Mutating a minibinder against a bacterial universal stress protein

The target was a bacterial universal stress protein, possibly a single domain of it.

Target sequence: MKILVPVDGSKYALKAAKEAAMLAKAFGASVIIVSVAPDIGSWELGYDVKGKMEKEAHKSVEEAKNFVKEQGIDDVKGIVLSGVPVAEGILKTAQDEKIDIIIMGSHGRTGLTRFMLGSVAQKVVTHATCSVLVVKSPLG

The starting binder was a helical minibinder of 77 residues: SKDEEEAERFLRKGMKAAKRLLEARKSGKDPSKAKEEVEKYLRMGQEKVEAVLRGGEPSKKMSEFDAGISLLNVLLN

The site on the target spanned two loops, Pro38 to Tyr47 and Arg109 to Gly118, and the helix following each. Binder helix 1 lay along the first loop, helix 2 met the second, and helix 3 reached both. All structures were computed, and every binding outcome was inferred from them without measurement. Each design added binder mutations to the baseline, the best design up to that point, and was compared with it.

Design 1. L53T, A67F and L71F were predicted to be strongly deleterious, and the baseline was kept. The binder could no longer be placed reliably. Its Leu53, in helix 2, had touched target Met116 and Ser119. In helix 3, Ala67 had rested against target Pro38, and Leu71 against target Ile40, Val49 and Met53. The aromatic rings may have crowded this hydrophobic patch, though threonine also offered less nonpolar surface than leucine.

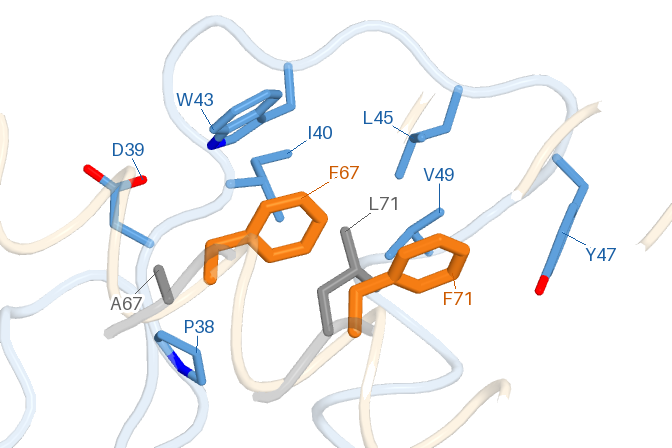
A67F and L71F near target Pro38, Ile40 and Val49, with old side chains in gray, new ones in orange and target residues in blue. Each close-up shows one of several predicted models, with close polar atoms joined by dashes; some don't hold up in repeat predictions, and the text doesn't count them.

Design 2. With R12L, E50R and E64W, predicted affinity fell sharply, and none was retained. Binder Arg12 had hydrogen-bonded to the backbone of target Ser42, Glu50 to target Thr113, and Glu64 through its own backbone to target Trp43. No dependable complex emerged to show what replaced these contacts. Leucine could not supply arginine's side-chain bond, and arginine at position 50 put a donor where an acceptor had been, so either could have contributed, as could the bulky tryptophan.

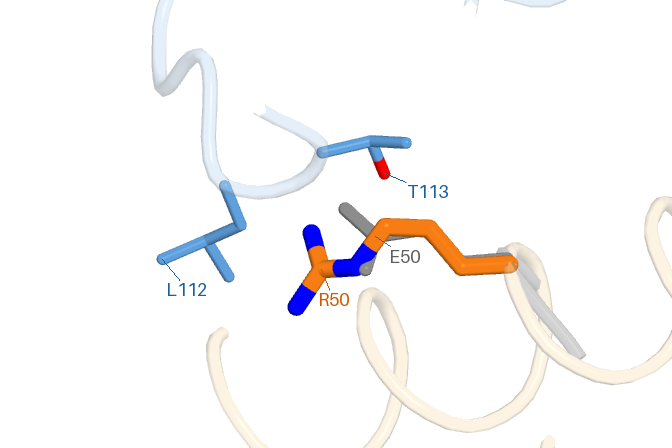
E50R laid onto the earlier design's pose, beside target Leu112 and Thr113.

Design 3. P58D, E64K and N73S were computed to be favorable, and this became the baseline. Binder position 58, in a loop, had no consistent target contact before or after. Lys64 preserved glutamate's contacts with target Ser42 and Trp43, including the backbone hydrogen bond, and Ser73 touched target Arg109 as asparagine had. Binder Ile69 newly met target Thr110. These small differences did not clearly explain the gain.

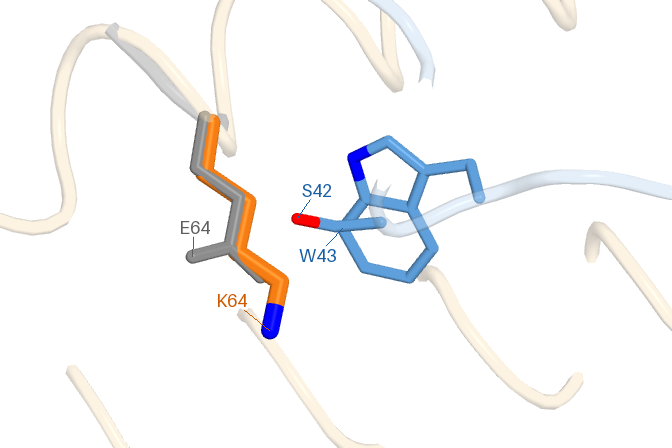
E64K beside target Ser42 and Trp43.

Design 4. The variant with K26S and A67L was expected to be a much weaker binder and was dropped. Its position on the target was uncertain. Binder Lys26, in helix 1, had only grazed target Tyr47, whereas Ala67 had sat directly against target Pro38. Too little room for leucine seemed the likelier cause, although it was not tested alone.

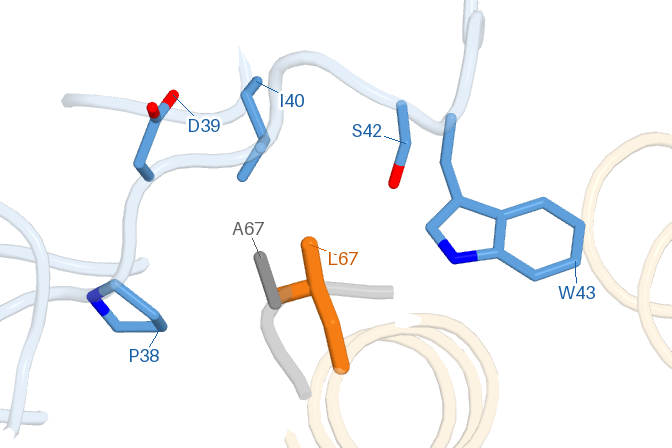
A67L near target Pro38, Asp39 and Ile40.

Design 5. A67S and V74D proved highly unfavorable in the computation, leaving the baseline unchanged. No trustworthy binding mode was found. Serine added a hydroxyl where binder Ala67 had met the nonpolar ring of target Pro38. Binder Val74 had lain against target Lys52, Met53 and Glu56, so aspartate may have been poorly suited both to the methionine and to the nearby negative charge.

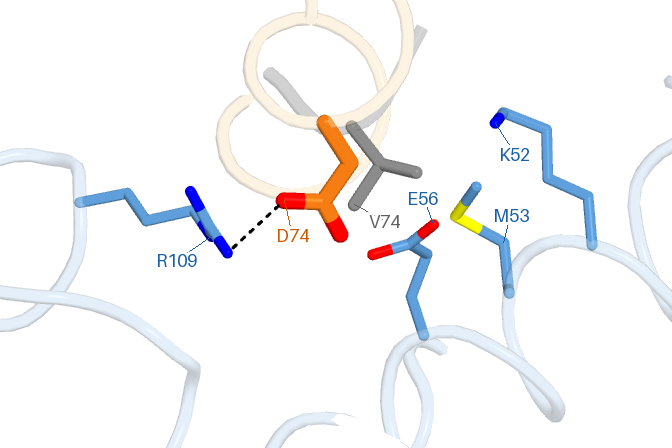
V74D among target Lys52, Met53, Glu56 and Arg109.

Design 6. Predicted affinity rose with E23D and S70M, and both were carried forward. Binder Glu23 had only brushed target Tyr47, but the shorter Asp23 lay against it and hydrogen-bonded to it, including through the backbone. In helix 3, Ser70 had scarcely reached the target, while Met70 settled against target Pro38 and Met53, plausibly filling nonpolar space. Binder Leu22 also gained contact with target Leu45, and Ser63 with target Pro85. Either mutation, or both, could have supplied the benefit.

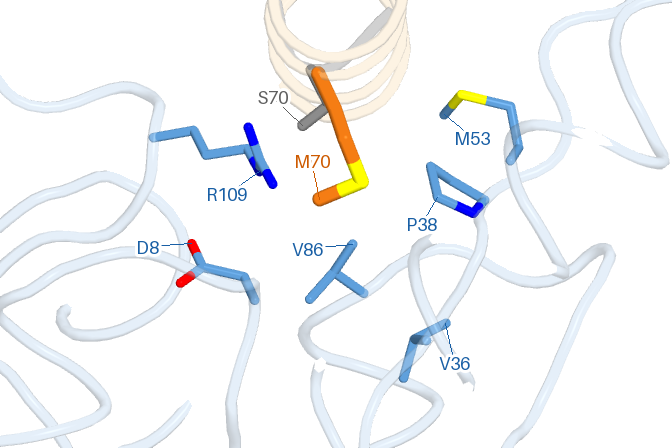
S70M near target Val36, Pro38, Met53 and Val86.

Design 7. M15W, E47I and A67P were predicted to be severely deleterious and were discarded. The modelled complex became unreliable. Binder Met15 had fitted against target Trp43 and Leu45, where a rigid tryptophan may have been too large, and Glu47 had touched target Leu112. Proline, which lacks a backbone NH, probably disturbed helix 3 where binder Ala67 had met target Pro38.

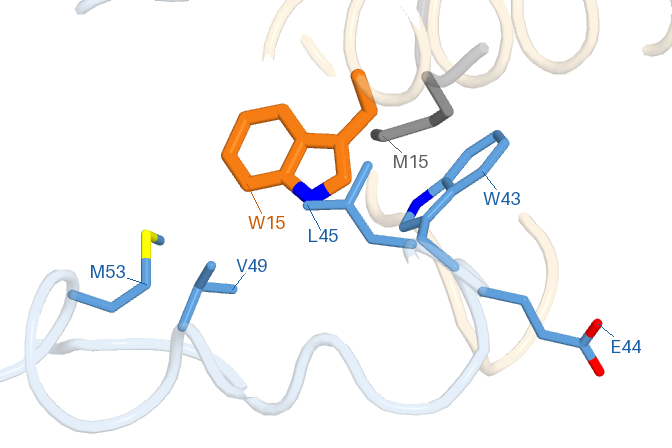
M15W laid onto the earlier design's pose, near target Trp43, Leu45 and Val49.

Design 8. A18W with D23M was expected to give a weaker binder, so the baseline stood. In helix 1, Trp18 made fuller contact with target Leu45 than alanine had, but binder Leu22 lost its contact with that residue. Met23 gave up all of aspartate's interactions with target Tyr47. The added hydrophobic bulk apparently did not make up for these losses.

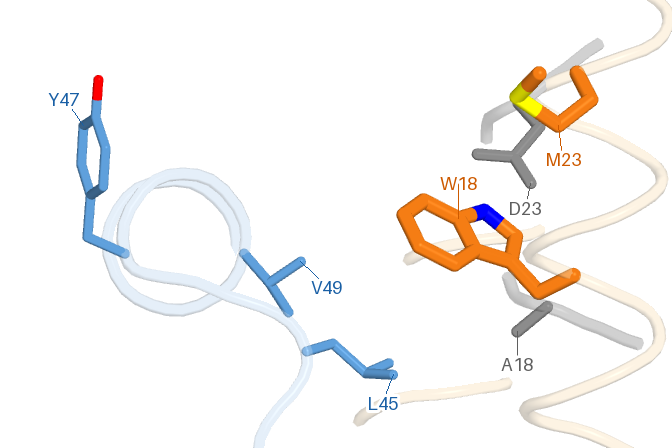
A18W and D23M near target Leu45, Tyr47 and Val49.

Design 9. D23S and I69A lowered predicted affinity and were not kept. Binder Ser23 no longer hydrogen-bonded to target Tyr47, and Ala69 hardly reached target Thr110, which isoleucine had touched. Binder Lys19 gained contact with target Leu45 and Ser73 bonded to target Arg109, but Leu22 and Lys64 lost contact with target Leu45 and Ser42, respectively. As in design 8, replacing Asp23 accompanied a decline, suggesting a role for its carboxylate.

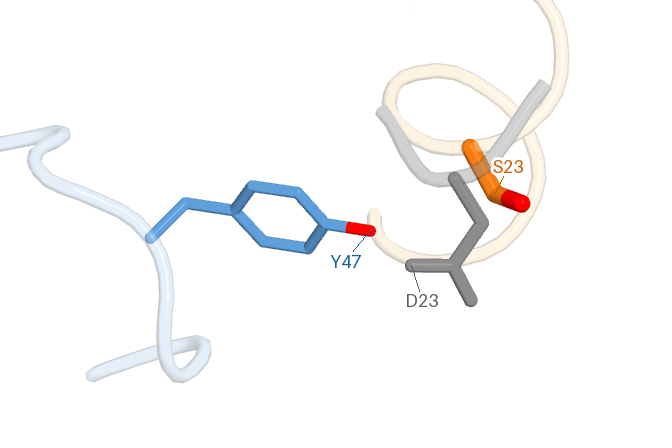
D23S beside target Tyr47.

Design 10. A18N, Q46D and F65Y were computed to be very unfavorable, and the baseline remained. Binder Gln46, in helix 2, had hydrogen-bonded to the backbone of target Arg109 and touched target Leu112; Asp46 instead formed a salt bridge with target Arg114. Asn18 and Tyr65 lost their predecessors' faint contacts with target Leu45 and Trp43. Binder Asp23 also lost its hydrogen bonds to target Tyr47, which may have outweighed the new charge pair.

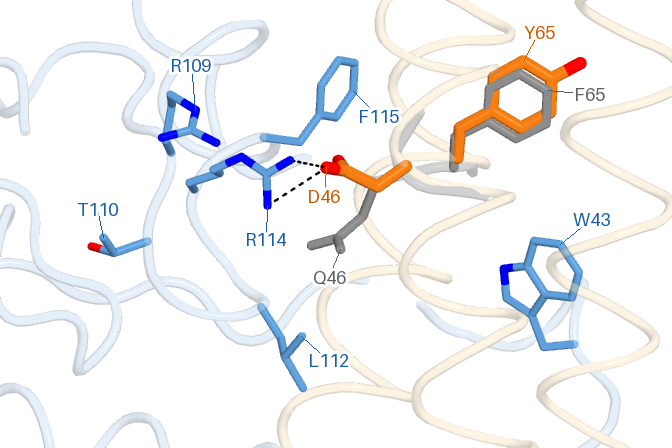
Q46D and F65Y, with target Trp43, Arg109, Leu112 and Arg114.

Design 11. D58K and K64I were predicted to be neutral and were not adopted. Binder position 58 still had no lasting target contact. Ile64 touched target Ser42 and Trp43 and kept the backbone hydrogen bond, as glutamate and lysine had. That bond needed no particular side chain, which may explain the tolerance, although tryptophan here had been part of the much poorer design 2.

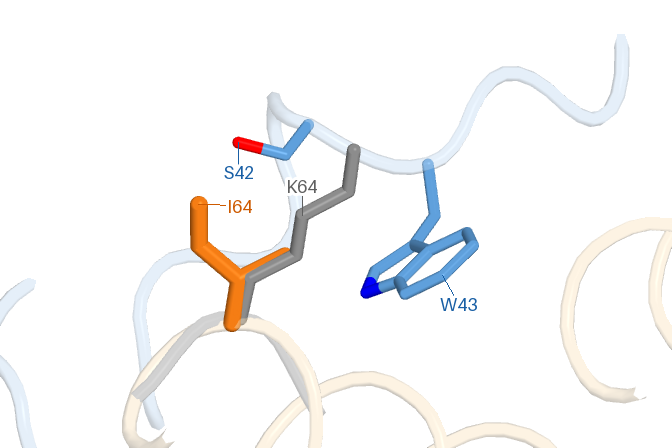
K64I beside target Ser42 and Trp43.

Design 12. The variant with E50D and I69L was expected to be a stronger binder and became the baseline. Binder Glu50 had touched target Leu112 and Thr113 and hydrogen-bonded to their backbone. Asp50 bonded to Thr113 and lay against target Met116, while Leu69 touched target Thr110 more lightly than isoleucine had. Binder Ser73 gained a hydrogen bond to target Arg109, and Ser63 lost one to target Lys123. The shorter acid may have let helix 2 fit this loop better, but its effect was not isolated.

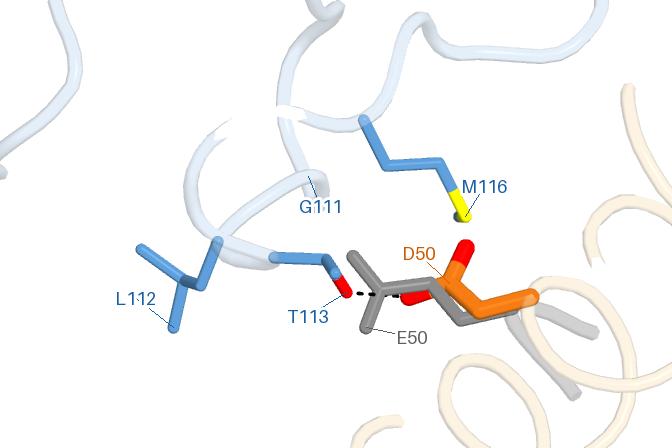
E50D near target Leu112, Thr113 and Met116.

Design 13. After A18F and L71Y, predicted affinity dropped steeply, and both were set aside. The binder had no well-defined placement. Its Ala18 had been at the fringe of target Leu45, and Leu71 had nestled among target Ile40, Val49 and Met53. As in design 1, an aromatic ring at position 71 may have fitted poorly, though Phe18 could also have been responsible.

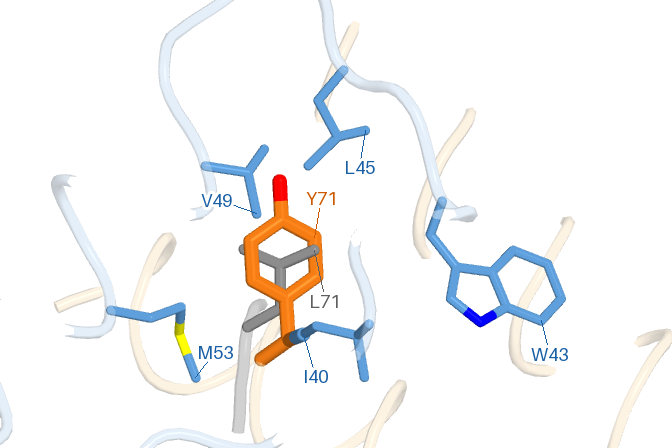
L71Y among target Ile40, Leu45, Val49 and Met53.

Design 14. E8A and A18I were predicted to be strongly deleterious and were not retained. Binder position 8 only skimmed target Trp43 before and after, while Ile18 improved on alanine's contact with target Leu45. Binder Leu75 newly touched target Val49, and Asp23 no longer lay against target Tyr47. The contacts did not account for so large a decline.

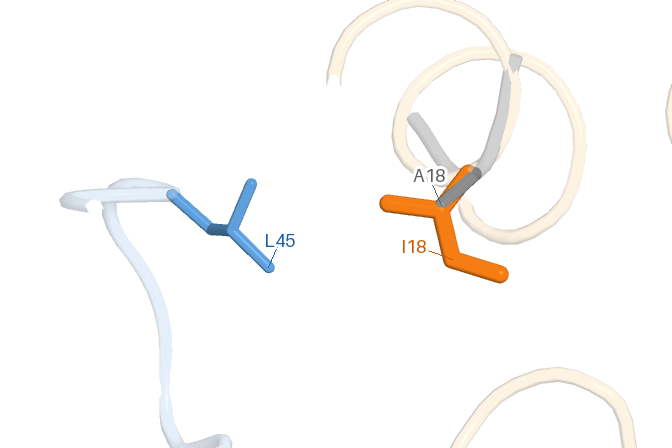
A18I beside target Leu45.

Design 15. Q46S, L71M and S73V were computed to be unfavorable, so the baseline held. Binder Met71 kept leucine's partners and also reached target Trp43 and Leu45. However, Ser46 touched target Leu112 in place of glutamine's hydrogen bond to target Thr110, and Val73 stayed against target Arg109 without serine's bond. Binder Asp50 also lost contact with target Met116. The missing polar bonds may have cost more than the wider hydrophobic contact returned.

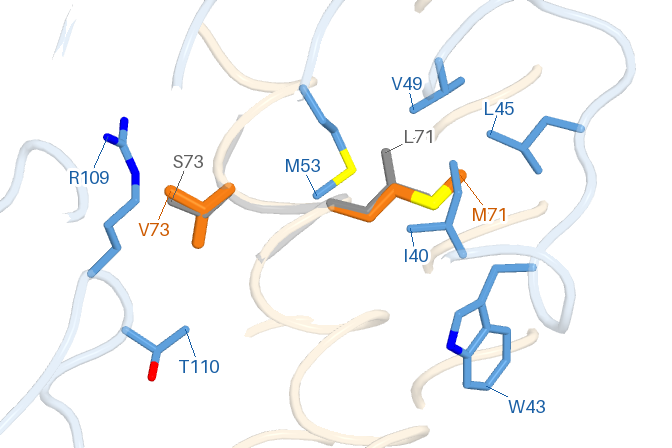
L71M and S73V, with target Ile40, Trp43, Met53 and Arg109.

Design 16. With L11Q and G68V, the design was expected to be a far weaker binder, and the baseline was kept. Binder Leu11, in helix 1, had rested against target Trp43, whereas Gln11 hydrogen-bonded to the backbone of target Ile40. Val68 lost glycine's slight contact with Trp43. Farther away, binder Asp50 and Leu53 parted from target Met116, and Gln46 from target Thr110. Disturbing the fit around the tryptophan may have shifted the whole binder.

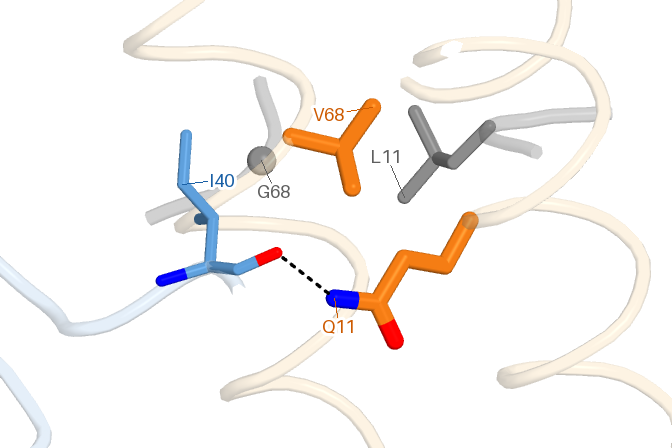
L11Q and G68V near target Ile40, with the old binder laid onto the new pose.

Design 12 was the best overall, carrying E23D, E50D, P58D, E64K, I69L, S70M and N73S. Its interface was modelled with confidence, and it was expected to be a much stronger binder than the starting design.

Final sequence: SKDEEEAERFLRKGMKAAKRLLDARKSGKDPSKAKEEVEKYLRMGQEKVDAVLRGGEDSKKMSKFDAGLMLLSVLLN

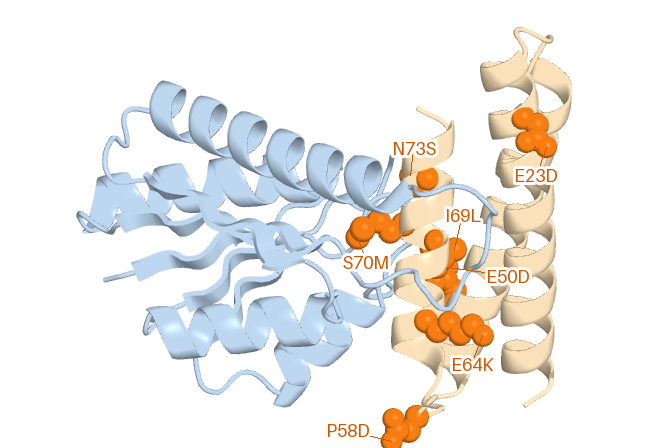
The final complex, with the target in pale blue, the binder in pale orange and side chains that differ from the start as orange spheres.

The predictions favored a closely fitted nonpolar center, though no mutation was tested alone. Binder Leu11 and Met15 covered target Trp43. Ala67 and Met70 met target Pro38, while Met70, Leu71 and Val74 surrounded target Met53. Leu53 engaged target Met116 and Ser119.

Around this center, the predictions favored well-placed polar groups: aspartate at binder position 23 for target Tyr47, glutamine at 46 for Thr110, aspartate at 50 for Thr113 and serine at 73 for Arg109. Binder Asp66, never varied, hydrogen-bonded to target Ser119 and formed a salt bridge with Lys123. Binder positions 58 and 64 appeared more tolerant.

The predictions argued against replacing binder Ala18 or Ala67, placing aromatic rings at 15 or 71, introducing polar or charged side chains at 11 or 74, and trading the surrounding hydrogen bonds for extra hydrophobic contact.